# Shaping a nanobody against a bacterial plasmid stabilization protein

Our target is a bacterial plasmid stabilization protein: MNKFHVVLTDHAIADLKGIAKNLRDQIHQDLKTLECTPFPTGSLIKRLKGFRPPVYRLRSGDFRVLYHIGEETVTILSLIDRKELERAIKRLKI

Our starting nanobody, numbered sequentially along its chain, is: EVQLVESGGGVVQPGGSLRLSCAASGSGIILLRAYWYRQAAGIERELIATITSRGRTKYVDSVKGRFTISRDNSENTMYLQMNSLRAEDTGLYYCAAPIRSGPFSILYWGQGTLVTVSS

Structure prediction before any mutation:
């Protein structure tokens, strides 16, 4: 029925290039799930506080995928190691 | 290689009109949706208008009724008609669009076209 188009930003592409190929492949599979189910459910997807428009976080192994949900799109903003999440949130707010 | 190229910027008096164009170049390009942003000096880049592949539009309140976004899918071109221009509309205007590249789309940006509203 209705699916979202997953869109990568330049920043997200650069983040992916720094990750080993086998992990990138797993991350790509997890990104495809956002085509159908990008909204918060369970512990895999959370809405991050303090963002307008809203920013969501998907867990993919040791990485976190930050994204927006638009009308027909899911825009991938950043992909970061879980321990670096605080710095990424600061960068996105400014 | 994909490029978005804006044109149509210039100097105009308050109350005047301009029409901006954004052309996507490259083989086999299909625009799913397209955006106009603007950036005034010292201010963050602001999304002002959106158009979907089916032609649905959205605008921020500050431009509603004055600006119209449109597209020509056969030419991979979108437009921004700007009427009743005001001094606060001065800025650099960017188009942006997601364009398919492999299994996902990539968000591309134009380099911007300057609009100056002054007497």
């Amino acid at each position: 029925m209705n699916k979202f188009h997953v869109v990568l930003t330049d920043h997200a592409i650069a983040d992916l290039k720094g990750i080993a190929k086998n992990l990138r492949d797993q991350i790509h599979q997890d990104l495809k799930t956002l085509e159908c189910t990008p909204f918060p459910t369970g512990s895999l997807i959370k809405r991050l506080k303090g963002f307008r428009p809203p920013v969501y976080r998907l867990r993919s192994g040791d990485f976190r995928v930050l994204y927006h949900i638009g009308e027909e799109t899911v825009t991938i903003l950043s992909l970061i190691d879980r321990k670096e999440l605080e710095r990424a949130i600061k960068r996105l707010k400014i | 290689e994909v490029q978005l190229v804006e044109s149509g910027g210039g100097v105009v008096q308050p109350g005047g009109s301009l029409r901006l164009s954004c052309a996507a170049s490259g083989s086999g390009i299909i625009l799913l949706r397209a955006y106009w942003y603007r950036q005034a000096a010292g201010i963050e880049r602001e999304l002002i208008a959106t158009i979907t592949s089916r032609g649905r539009t959205k605008y921020v309140d500050s431009v509603k009724g004055r600006f119209t976004i449109s597209r020509d899918n056969s030419e991979n071109t979108m437009y921004l008609q700007m009427n009743s221009l005001r001094a606060e509309d001065t800025g650099l205007y960017y188009c942006a669009a997601p364009i398919r590249s492999g299994p996902f789309s990539i968000l591309y940006w134009g380099q911007g076209t300057l609009v100056t509203v002054s007497s």

Every structure and every effect on binding here comes from computational prediction, and none from measurement.

## The acidic loop and the CDR3 contacts

Let's begin with R56K, in the binder's CDR2, where arginine forms salt bridges with E71 and E72 on a target loop. Once this substitution is made, the binder is predicted to grip more loosely than the starting design, our first reference. The variant has no reliable bound pose. Lysine keeps the positive charge, so charge alone cannot explain the loss.

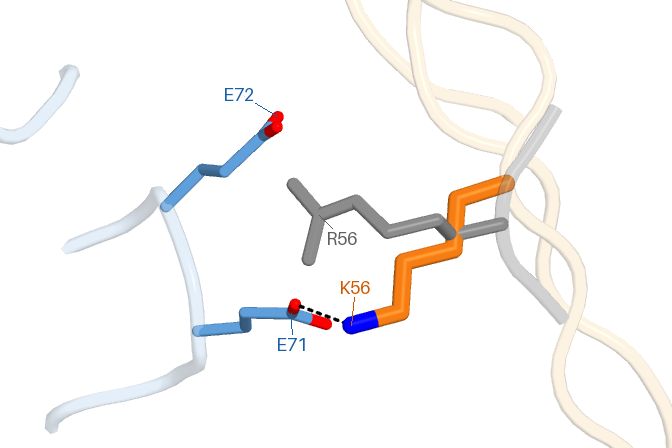
R56K beside target E71 and E72, with the old side chain gray, the new one orange and target residues blue. The close-ups each come from a single predicted structure, whose polar contacts are dashed; the text follows the consensus of the predictions, so the two can differ.

Now take F104Y in CDR3. The phenylalanine lies between the target's strand residues V6 and L8 and its helix residues H28, L31 and K32. Adding a hydroxyl hurts predicted binding, and the binder's placement becomes uncertain. This largely hydrophobic pocket may have little use for a polar tip.

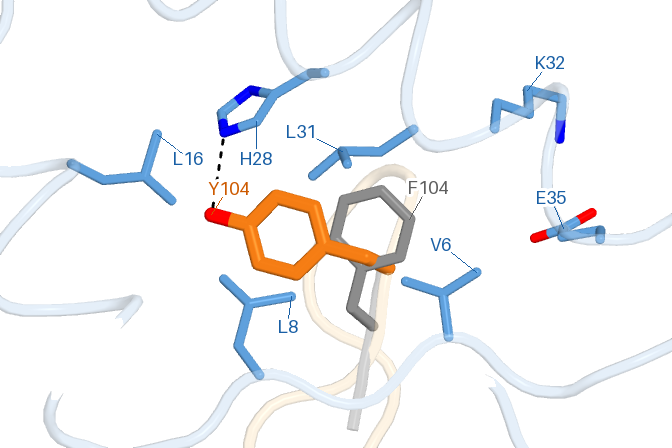
F104Y among target V6, L8, L16, H28, L31, K32 and E35.

Next door is S105A. The serine pairs its backbone with target V6 and L8 and rests against V7. Predicted affinity improves, and this variant becomes the reference. Alanine keeps those contacts, while binder S53 gains hydrogen bonds to target E72. Backbone pairing needs no hydroxyl, and a plain methyl probably suits the nonpolar V7 better.

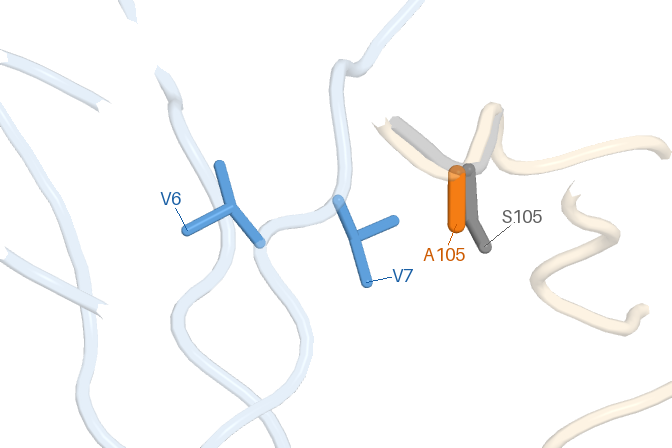
S105A beside target V6 and V7.

Back in CDR2, R56S removes an arginine that now leans on target E71 and forms a salt bridge with it. With serine there, the binder is expected to hold about as tightly as the reference, which stays. Serine makes no lasting contact, suggesting that the bridge is dispensable in this setting.

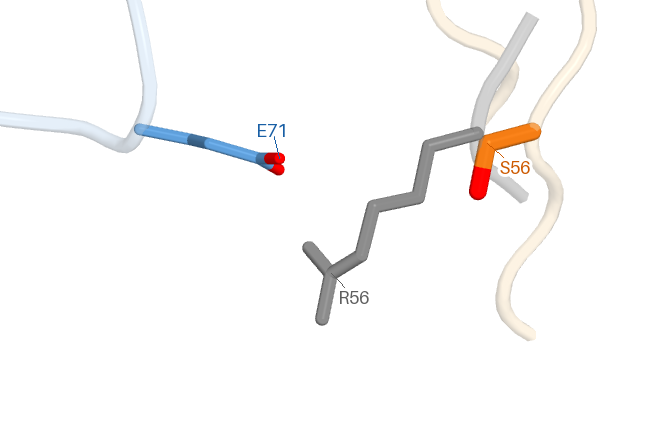
R56S beside target E71.

F104N puts a small amide in place of the ring that touches target V6, L8, H28, L31 and K32. This badly hurts computed binding, and no dependable pose emerges. Asparagine presumably leaves the pocket underfilled, and its polar group is costly to bury.

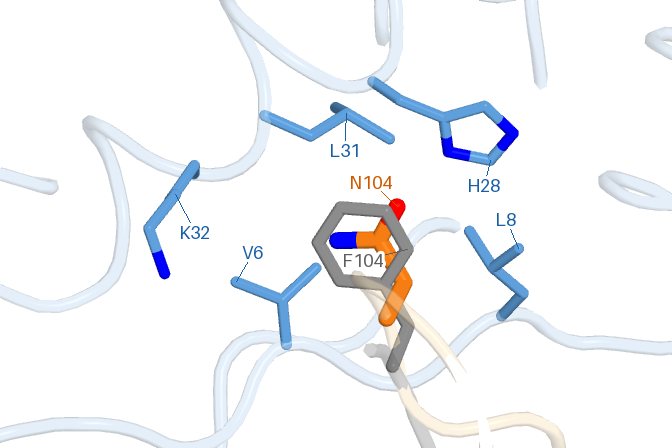
F104N among target V6, L8, H28, L31 and K32.

Here are two substitutions together: L32R, at a CDR1 leucine that touches target H5, and R56S, at the arginine paired with target E71. Predicted affinity falls sharply, and the binder cannot be placed with confidence. Because R56S alone is neutral on this reference, suspicion falls on L32R, which may crowd H5 with a long, charged side chain.

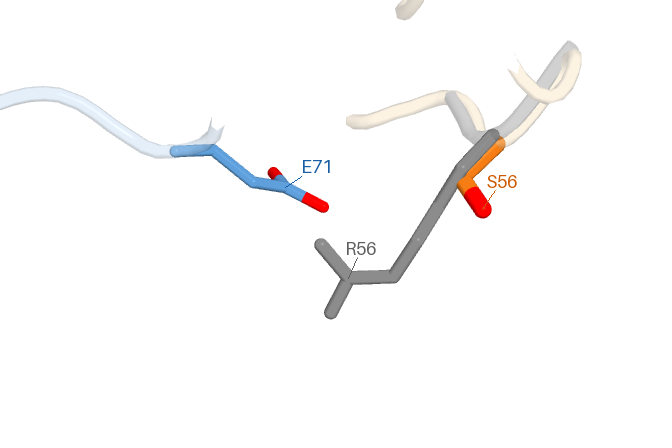
R56S near target E71, with the variant laid onto the earlier design's pose.

## Along CDR3

P98N replaces a CDR3 proline that sits against target V7. After this change, the modelled grip is about as tight as that of the reference, so proline stays. Asparagine touches V7 too, so that contact apparently does not require the proline ring.

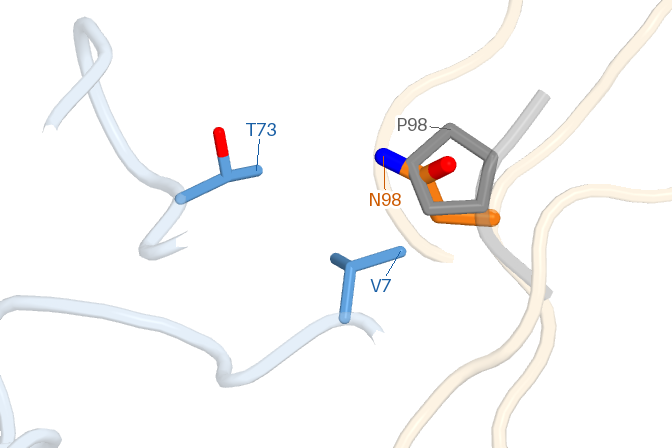
P98N near target V7 and T73.

What about F104I, which offers a branched hydrocarbon where the ring spans the target's strand and helix? It hurts predicted binding and leaves the pose unresolved. Hydrophobicity alone seems insufficient: the pocket probably needs the reach and flat face of phenylalanine.

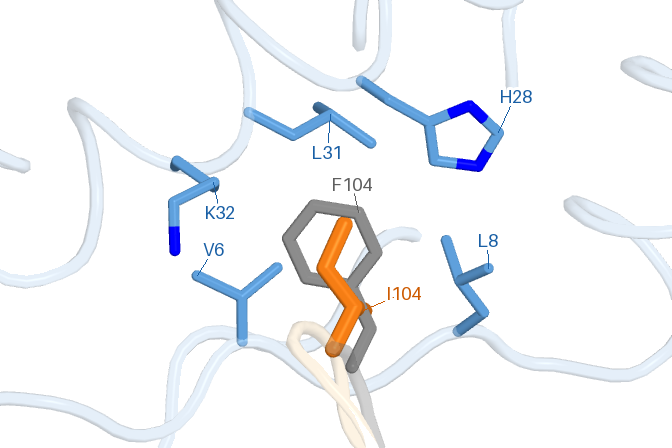
F104I among target V6, L8, H28, L31 and K32.

I106L moves one branch of the CDR3 side chain that meets I13 on a target helix. Computed affinity drops, with no trustworthy pose to inspect. These residues are isomers, so the difference may lie in shape, or in the preference of beta-branched isoleucine for an extended backbone.

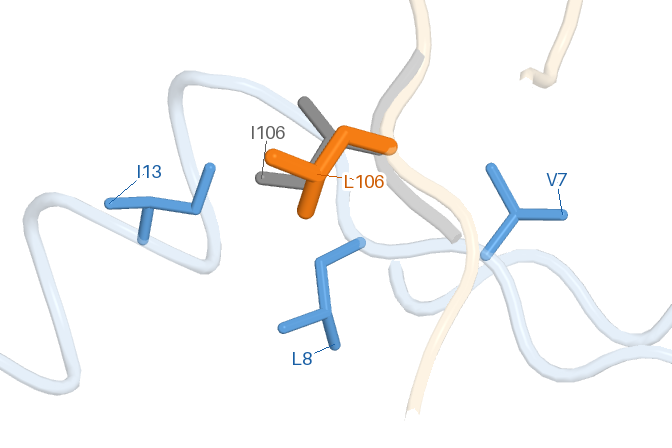
I106L near target V7, L8 and I13.

R100N changes a CDR3 arginine that only grazes target H5. With asparagine there, the binder is predicted to hold far more loosely than the reference, and it finds no convincing pose. So faint a contact does not explain so large a loss; perhaps the substitution disturbs the shape of CDR3 itself.

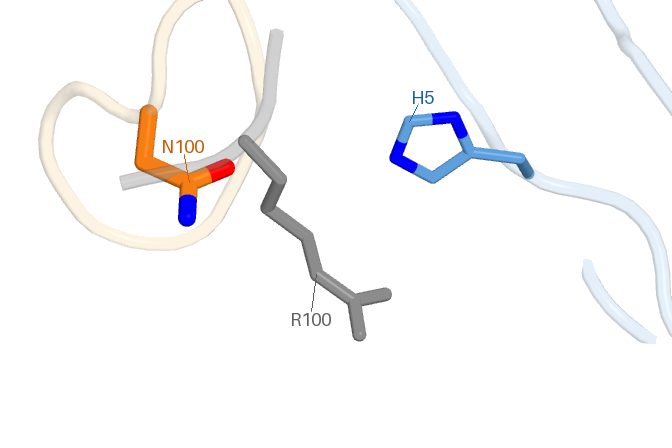
R100N beside target H5.

With P98A, we return to the proline against target V7. This substitution greatly helps predicted binding and joins S105A in the new reference. Alanine still touches V7, and the gains appear elsewhere: binder R33 and T52 now meet target E71, and R33 adds a backbone hydrogen bond to E72. Since asparagine brings no benefit, removing proline seems insufficient. A small, nonpolar replacement may let the binder settle closer.

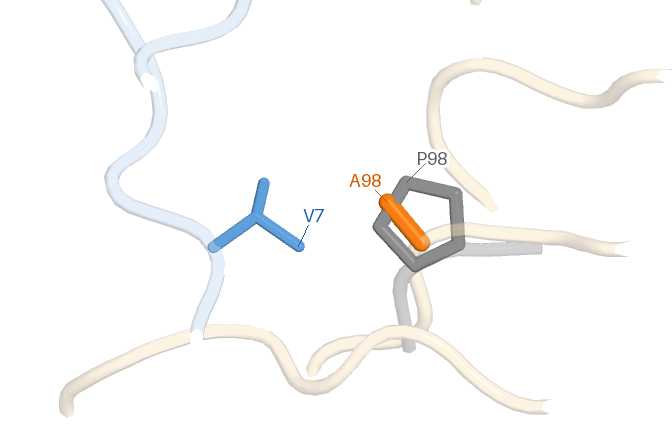
P98A beside target V7.

## Around E72 and the paired strand

S53N alters a CDR2 serine that hydrogen-bonds to target E72, partly through backbone atoms. Predicted affinity is compromised. Asparagine only brushes E72, and binder R33 loses its backbone hydrogen bond to that residue. The longer side chain probably cannot reproduce serine's close geometry.

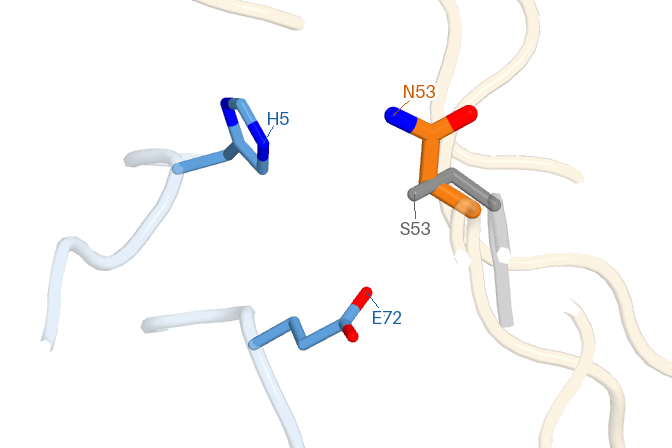
S53N near target H5 and E72.

Now consider A105Y with I106F. The alanine pairs with target V6 and L8 and touches V7, while the isoleucine meets target I13. With both rings installed, the expected grip is looser than that of the reference. Tyrosine adds contact with target H5 and phenylalanine with L8, but binder R33 and T52 lose the contacts gained with P98A. Extra bulk may shift the binder away from the acidic loop, though we cannot divide the blame.

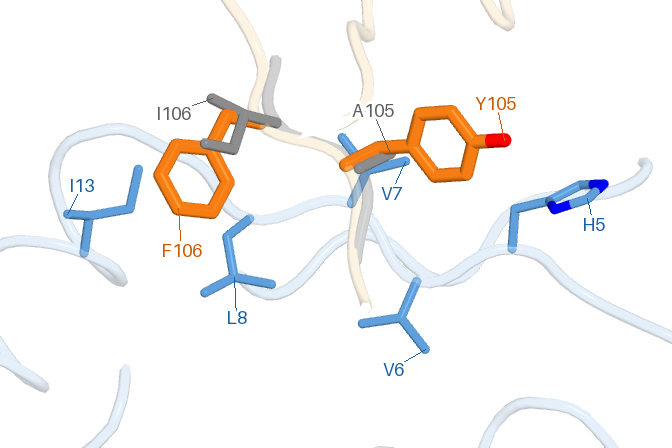
A105Y and I106F with target H5, V6, V7, L8 and I13.

A105L enlarges just the alanine, at its place along target V6, V7 and L8. It severely hurts modelled binding, and no reliable complex results. A likely reading is that leucine's branched side chain fits poorly where the two backbones must lie together.

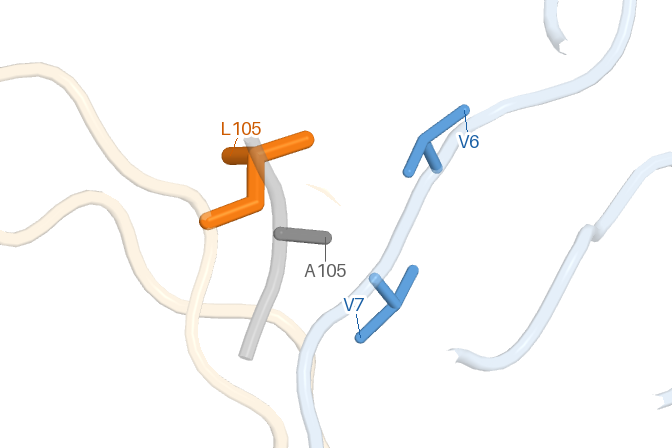
A105L beside target V6 and V7.

The next variant combines R33S in CDR1 with R56S in CDR2. R33 touches target E71, E72 and T73, with a backbone hydrogen bond to E72, and R56 forms a salt bridge with E71. Predicted affinity improves, so both serines enter the reference. S33 keeps the backbone bond and adds another hydrogen bond to E72, while S56 hydrogen-bonds to E71. Binder K58 loses its salt bridge with E71. Short polar side chains may fit this loop with less cost in lost flexibility, but the credit belongs to the pair.

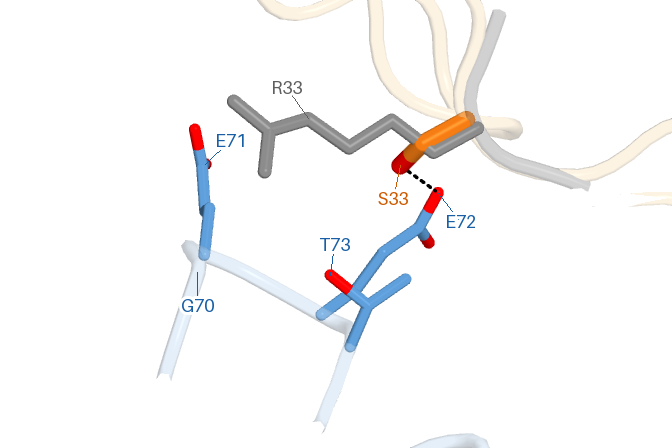
R33S beside target G70, E71, E72 and T73.

## The hydrophobic face and its polar edge

Here is I106F on its own, replacing the isoleucine against target I13. Once it is made, the binder is predicted to grip far more loosely than the reference. The ring touches both L8 and I13, so the contacts alone don't explain the drop. As with leucine, losing isoleucine's particular shape may be the problem.

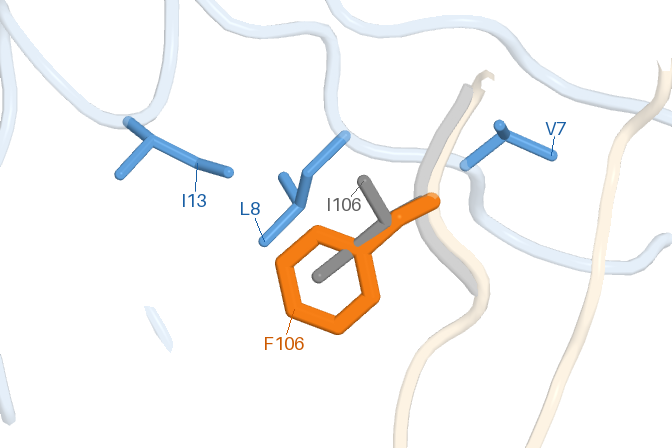
I106F near target V7, L8 and I13.

R100L comes together with A105W. The arginine now has no persistent target contact, and the alanine still lies along target V6, V7 and L8. The pair hurts computed binding. L100 also stays clear of the target, while W105 touches H5 and V7 and hydrogen-bonds to H5. However, it keeps backbone pairing only with L8, and binder F104 loses touch with V6. At target E72, binder L32 gains contact as S33 loses its packing and backbone bond. Tryptophan may pry the strands apart, although R100L could contribute too.

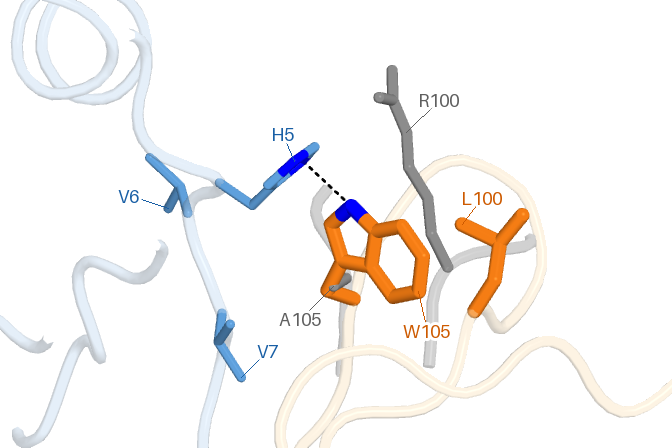
A105W and R100L near target H5, V6 and V7.

We revisit F104Y on the current reference, where phenylalanine still contacts target V6, L8, H28, L31 and K32. Predicted affinity declines. This time we have a pose: tyrosine retains V6, L8 and H28 and hydrogen-bonds to H28, but loses L31 and K32. The new bond apparently does not repay the lost packing.

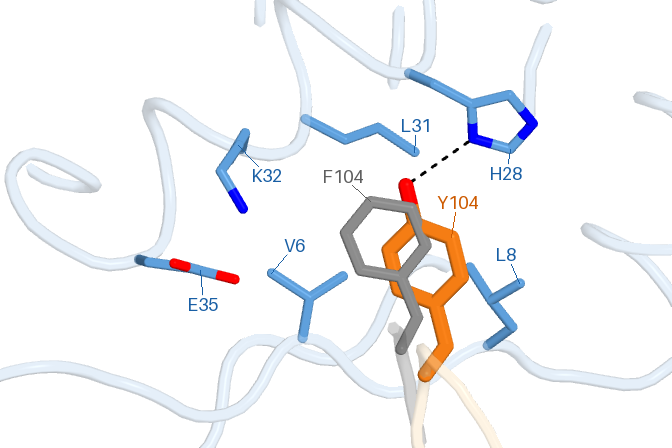
F104Y among target V6, L8, H28, L31, K32 and E35.

S56K puts a positive charge where the binder's serine hydrogen-bonds to target E71. With lysine there, the binder is expected to grip about as tightly as the reference, so serine stays. K56 rests against E71, and both it and binder K58 form salt bridges with that glutamate. Such bridges may return little more than it costs to strip water from their charges.

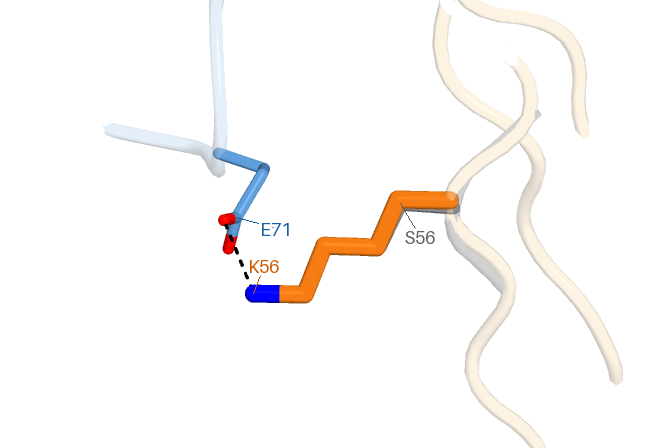
S56K beside target E71.

## The whole interface

The best design in this series carries R33S, R56S, P98A and S105A, and is predicted to bind far better than the start.

Its sequence is: EVQLVESGGGVVQPGGSLRLSCAASGSGIILLSAYWYRQAAGIERELIATITSRGSTKYVDSVKGRFTISRDNSENTMYLQMNSLRAEDTGLYYCAAAIRSGPFAILYWGQGTLVTVSS

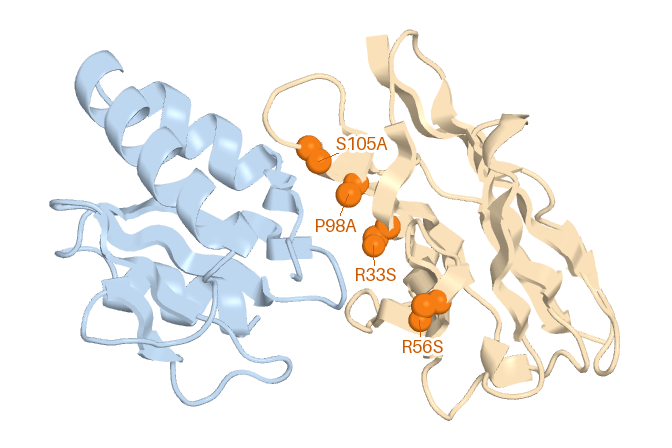
The final complex, with the target pale blue, the binder pale orange and side chains that differ from the start as orange spheres.

So what does this target want? The predictions favor a CDR3 that pairs its backbone, through binder residues 105 and 107, with the target strand at V6 and L8. They favor phenylalanine at 104, filling the pocket between strand and helix, and isoleucine at 106 against target I13. Beside target V7, they favor alanine at both 98 and 105.

At the target's E71 and E72, they favor short hydrogen-bonding side chains: serine at binder position 53, and serines together at 33 and 56. An acidic patch need not be answered with positive charge.

They also argue for keeping binder L32 and R100, though the reasons are less clear, and for avoiding polar groups at 104, bulk at 105, and leucine or phenylalanine at 106. Across these predictions, a close fit at both the strand and the loop seems to matter more than added contacts.